The target was a SnoaL-like domain-containing protein from Persephonella.

Target sequence: MEDYYSFVKEWIISWNTREIEKIISHYSDEVEISSPMIKKVGFSENGLLKGKENVKNYWKSALKRFPDLYFELIDYTVGENCVTVFYISVADLLAMETLWFDSEGKIKKVNVCYRPI

Starting antibody Fv, numbered sequentially along each chain: VH: EVQLVESGPSLVKPSQTLSLTCSVTGDSFRSGFWNWIRKFPGNKLEFMGYIRLRGRTIYKPSLKSRISITRDTSKNQYFLQLNSVTAEDTATYYCARDERLDIFDFMVFVYWGQGTSVTVSS VL: DIQMTQTTSSLSASLGDGITISCRASQDINKELNWYQQKPDGTVKLLIYYASNLFSGVPSRFSGSGSGTDYSLTISNLEQEDIATYFCQQDFDLPVTFGGGTKLEIK

All structures, and every verdict on whether binding rose, fell or held, were computed rather than measured.

## Design 1

We begin with heavy F33->V + Y50->R + R100->M, whose predicted effect was strongly negative. In the starting antibody, our first template, heavy F33 lay against target A91 and D92, heavy Y50 hydrogen-bonded to target D68, and heavy R100 to the backbone of target A91. The mutant could not be placed reliably, so its contacts were unknown.

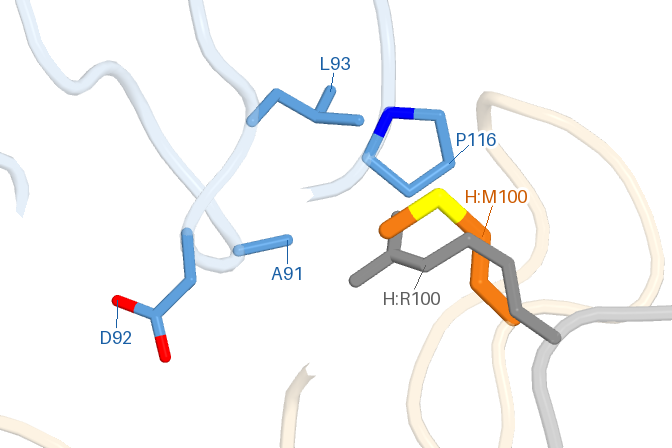
Heavy R100->M, with the old side chain gray, the new one orange, and target A91, D92, L93 and P116 blue. Here and below, any dashes link polar atoms that lie close in one sampled model; the discussion ignores those that don't recur across predictions.

## Design 2

Heavy R52->S + heavy F106->L + light E32->F was expected to reduce affinity. Salt bridges vanished from heavy R52 to target D68 and D92, and from light E32 to target R65. Heavy 106 left target F66 and A91, and the antibody shifted. Lost charge pairing probably contributed.

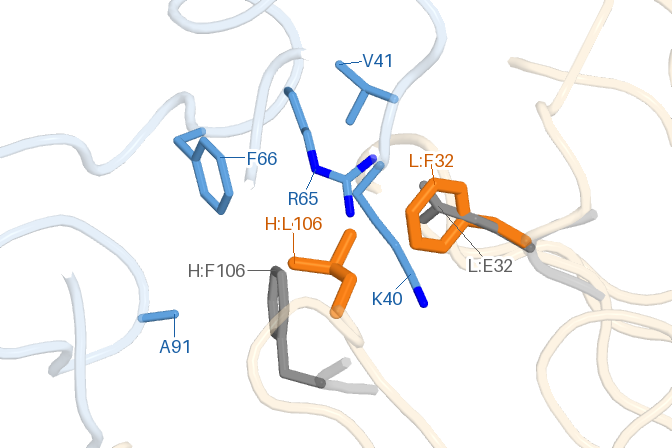
Heavy F106->L + light E32->F, with target R65, F66 and A91.

## Design 3

For heavy D102->G + light F92->Y + light L94->S, the predicted effect was positive, and this became the template. Light Y92 kept its backbone hydrogen bond to target R65 and, now carrying a hydroxyl, added bonds to that arginine and the backbone of target V41. Light S94 still touched target P67, while heavy G102 gave up only a glancing contact with target K40. No single mutation could be credited.

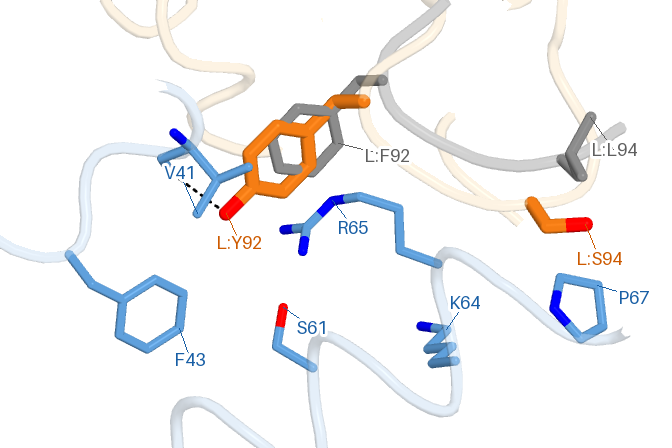
Light F92->Y + L94->S, with target V41, R65 and P67.

## Design 4

Heavy I58->H + heavy F106->V + light N30->M left predicted affinity about level, so the template stayed. Heavy H58 kept target P67 but lost D68, and heavy V106 only grazed target F66 and A91. Light M30 touched target G42 instead of bonding to the K40 backbone. A new hydrogen bond from the heavy G32 backbone to target D92 may have compensated.

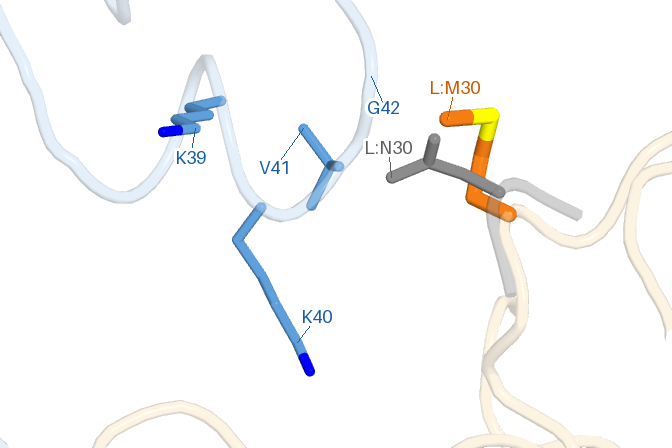
Light N30->M, with target K40, V41 and G42.

## Design 5

A single mutation, heavy I103->E, had a negative predicted effect. Isoleucine had rested on target Y114, R115 and P116, whereas glutamate merely brushed L93, Y114 and P116. A carboxylate is costly to strip of water, and this largely nonpolar patch apparently offered little in return.

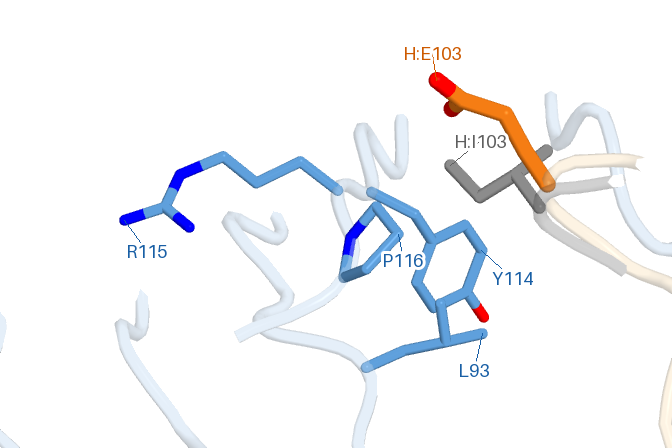
Heavy I103->E, with target L93, Y114, R115 and P116.

## Design 6

Heavy F33->N + heavy I58->K + light S94->E was expected to reduce affinity sharply. The original residues had covered target A91, P67 and D68. No dependable model of the new complex emerged, though placing two charges beside a proline may have been unfavorable.

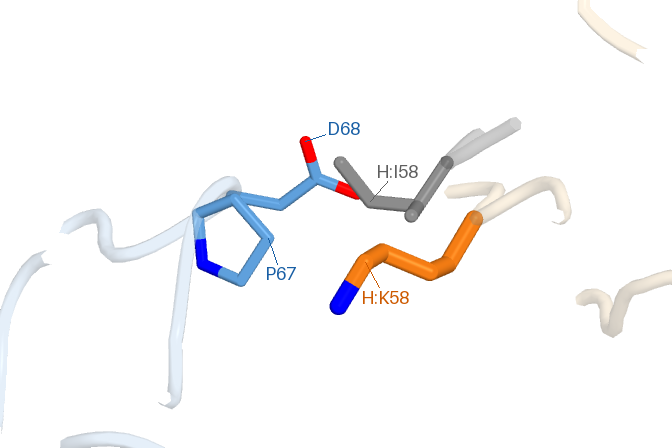
Heavy I58->K, with target P67 and D68.

## Design 7

With heavy F106->M alone, the predicted effect was negative. Methionine retained target F66 and A91 but missed L93. The rigid ring perhaps filled this hydrophobic spot better, although valine had been tolerated alongside other mutations in design 4.

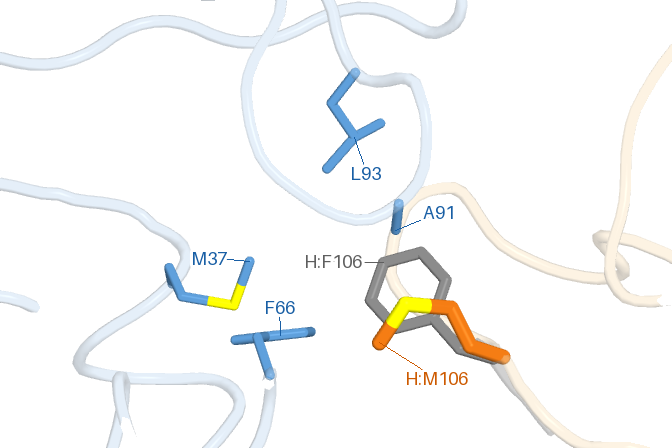
Heavy F106->M, with target F66, A91 and L93.

## Design 8

Next came heavy Y50->R + R52->K + F106->D, with a large negative predicted effect. Heavy R50 lost the hydrogen bond to target D68, and heavy K52 bridged to target D68 but no longer D92. Heavy D106 held only target A91, plausibly because a charge was ill-suited to the neighboring F66 and L93.

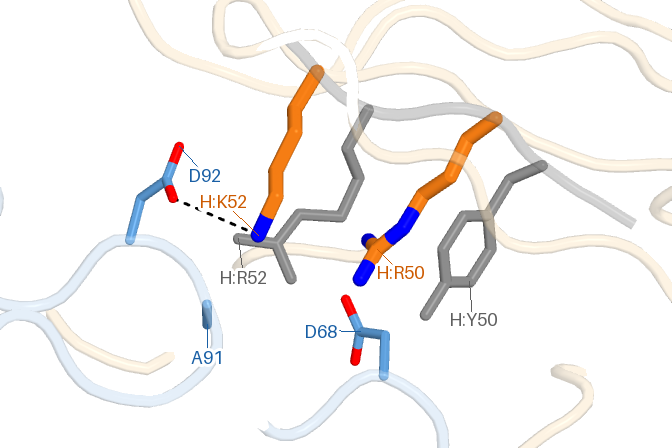
Heavy Y50->R + R52->K, with target D68, A91 and D92.

## Design 9

Heavy F33->Y was expected to enhance affinity and was carried into the template. Both rings sat against target A91, so the contacts did not explain the gain. Tyrosine preserves the aromatic shape while adding a polar tip, which may have suited the acidic surroundings.

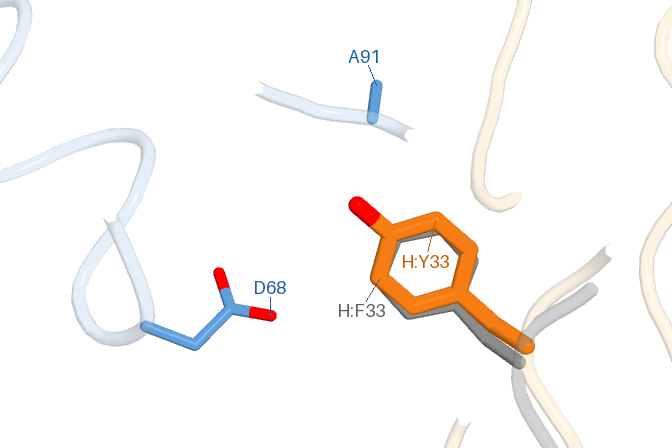
Heavy F33->Y, with target D68 and A91.

## Design 10

The predicted effect of heavy Y50->W + R56->S + F104->Y was strongly negative. Heavy W50 made no hydrogen bond to target D68, and heavy S56 let go of target Y70. Heavy F104 had nestled among target P36, M37, K40, L93 and Y114; with the antibody repositioned, the tyrosine met other target residues, including Y58 and W59. These new contacts evidently did not repay the losses.

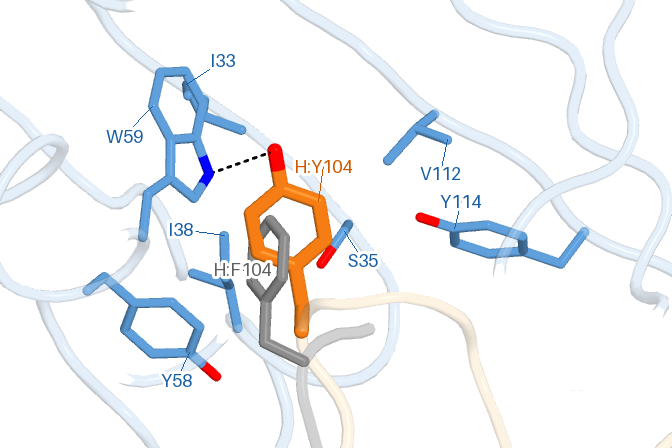
Heavy F104->Y, with the old binder laid onto the new pose beside target Y58, W59 and Y114.

## Design 11

Heavy Y33->M + heavy F104->L + light N30->L was expected to reduce affinity greatly. Heavy M33 lost target A91, heavy L104 no longer reached target L93, and both heavy 104 and light 30 lost hydrogen bonds to target K40. Hydrophobicity alone seemed a poor substitute for shape and polar pairing.

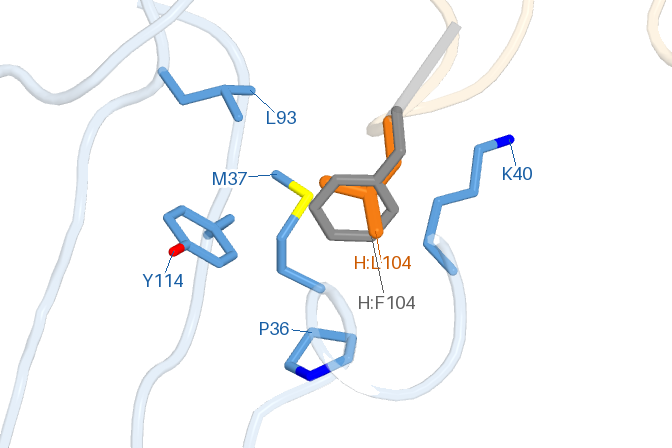
Heavy F104->L, with target P36, M37, K40, L93 and Y114.

## Design 12

Heavy I58->L + heavy V108->I + light P95->L had a positive predicted effect, and all three entered the template. Heavy L58 kept target P67 and D68, light L95 gained a contact with target P67, and heavy 108 still had no steady partner. Elsewhere, heavy L53 settled against target I88 and D92, although hydrogen bonds from the antibody backbone to target K40 and R65 disappeared. Better nonpolar packing was a plausible cause, but the mutations were not separated.

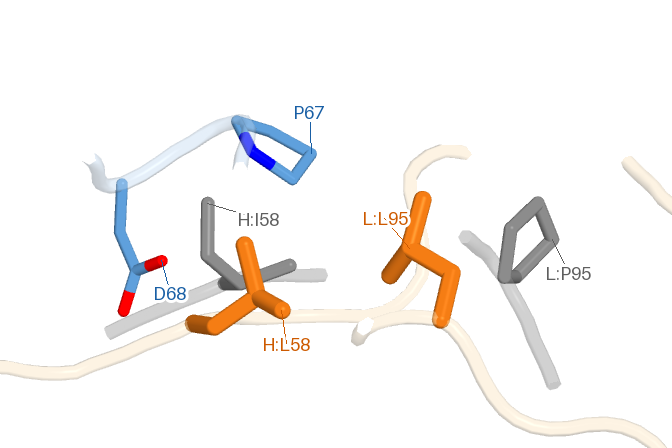
Heavy I58->L + light P95->L, with target P67 and D68.

## Design 13

A steep reduction in affinity was expected from heavy Y33->H + heavy F104->N + light N30->S. Heavy H33 still met target A91, but the small, polar heavy N104 lost target P36, L93 and Y114, probably leaving that pocket underfilled. Light S30 also dropped the hydrogen bond to the target K40 backbone.

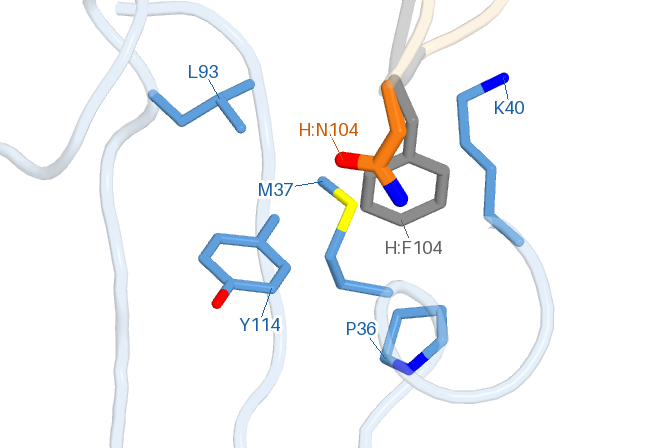
Heavy F104->N, with target P36, M37, K40, L93 and Y114.

## Design 14

For heavy R56->D, the predicted effect was negative. Arginine had lain against target Y70, while the short aspartate found no steady partner. Heavy R52 also lost its salt bridge to target D68, and heavy L53 its packing, suggesting that an acid facing an acidic surface unsettled the loop.

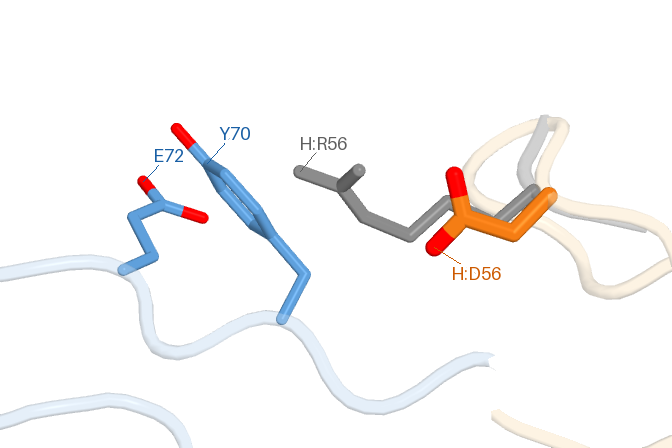
Heavy R56->D, with target Y70 and E72.

## Design 15

Heavy Y33->E + R100->T + F106->L was expected to reduce affinity substantially. Heavy L106 retained target F66 and A91, but heavy E33 and T100 both disengaged. That removed ring packing and a backbone hydrogen bond at target A91, along with a contact at P116, losses that likely mattered.

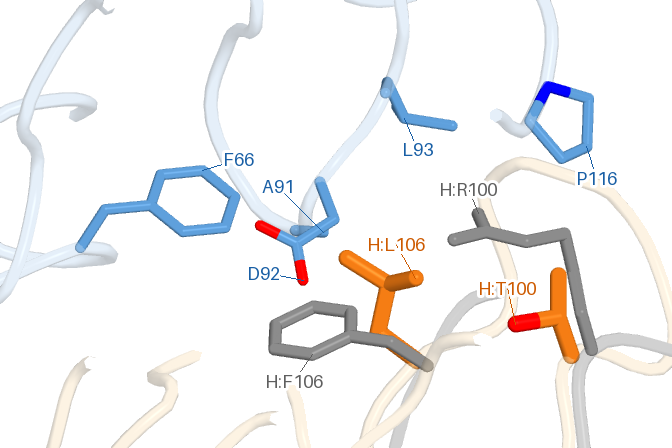
Heavy R100->T + F106->L, with target F66, A91 and P116.

## Design 16

The reversion light Y92->F was predicted to be roughly neutral, and the template kept tyrosine. By now that residue simply leaned on target R65, as phenylalanine also did. The hydroxyl therefore appeared dispensable here, a caution against crediting it for design 3.

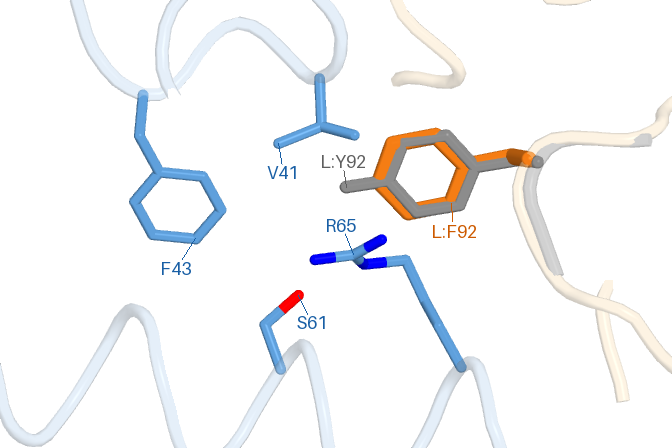
Light Y92->F, with target V41, F43, S61 and R65.

## Design 17

Heavy Y33->W + heavy I103->H + light N30->I gave a strongly negative predicted effect. Heavy W33 touched target D92 as well as A91, and heavy 103 remained marginal. Light I30 could not hydrogen-bond to the target K40 backbone, and heavy L53 came away from target I88 and D92. Those losses, or tryptophan's bulk, may have been responsible.

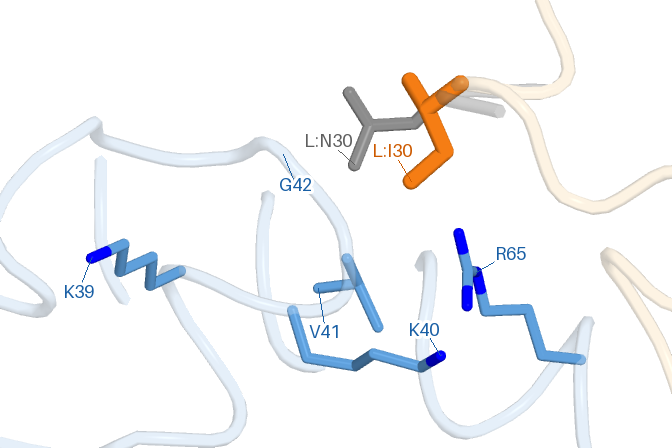
Light N30->I, with target K40, V41 and G42.

## What the predictions favored

The best was design 12, expected to enhance affinity greatly over the start. It carried heavy F33->Y + I58->L + D102->G + V108->I and light F92->Y + L94->S + P95->L.

Final sequence: VH: EVQLVESGPSLVKPSQTLSLTCSVTGDSFRSGYWNWIRKFPGNKLEFMGYIRLRGRTLYKPSLKSRISITRDTSKNQYFLQLNSVTAEDTATYYCARDERLGIFDFMIFVYWGQGTSVTVSS VL: DIQMTQTTSSLSASLGDGITISCRASQDINKELNWYQQKPDGTVKLLIYYASNLFSGVPSRFSGSGSGTDYSLTISNLEQEDIATYFCQQDYDSLVTFGGGTKLEIK

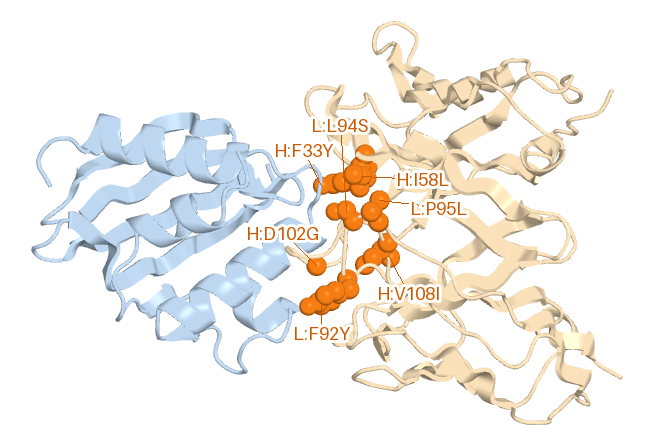
The final complex, with the target pale blue, the antibody pale orange and side chains differing from the start as orange spheres.

So what did this target want? At its acidic patch, the predictions favored positive charge and hydrogen-bond donors: heavy R52 against target D68 and D92, heavy Y50 against target D68, and heavy R56 along target Y70. Heavy R54, never varied, paired with target E72.

On its nonpolar surfaces, they favored rings and branched side chains: heavy F104 among target P36, M37, L93 and Y114, heavy F106 on target F66 and A91, heavy Y33 on target A91, and heavy L58 with light L95 around target P67. At its basic edge, heavy D105, light E32 and light N30 held target K40, while either ring at light 92 served for target R65.

The predictions disfavored acids at heavy 56 and 103, and methionine at heavy 106. They also argued against replacing heavy Y50, R52, R100 or F104, though that evidence came only from combined mutations.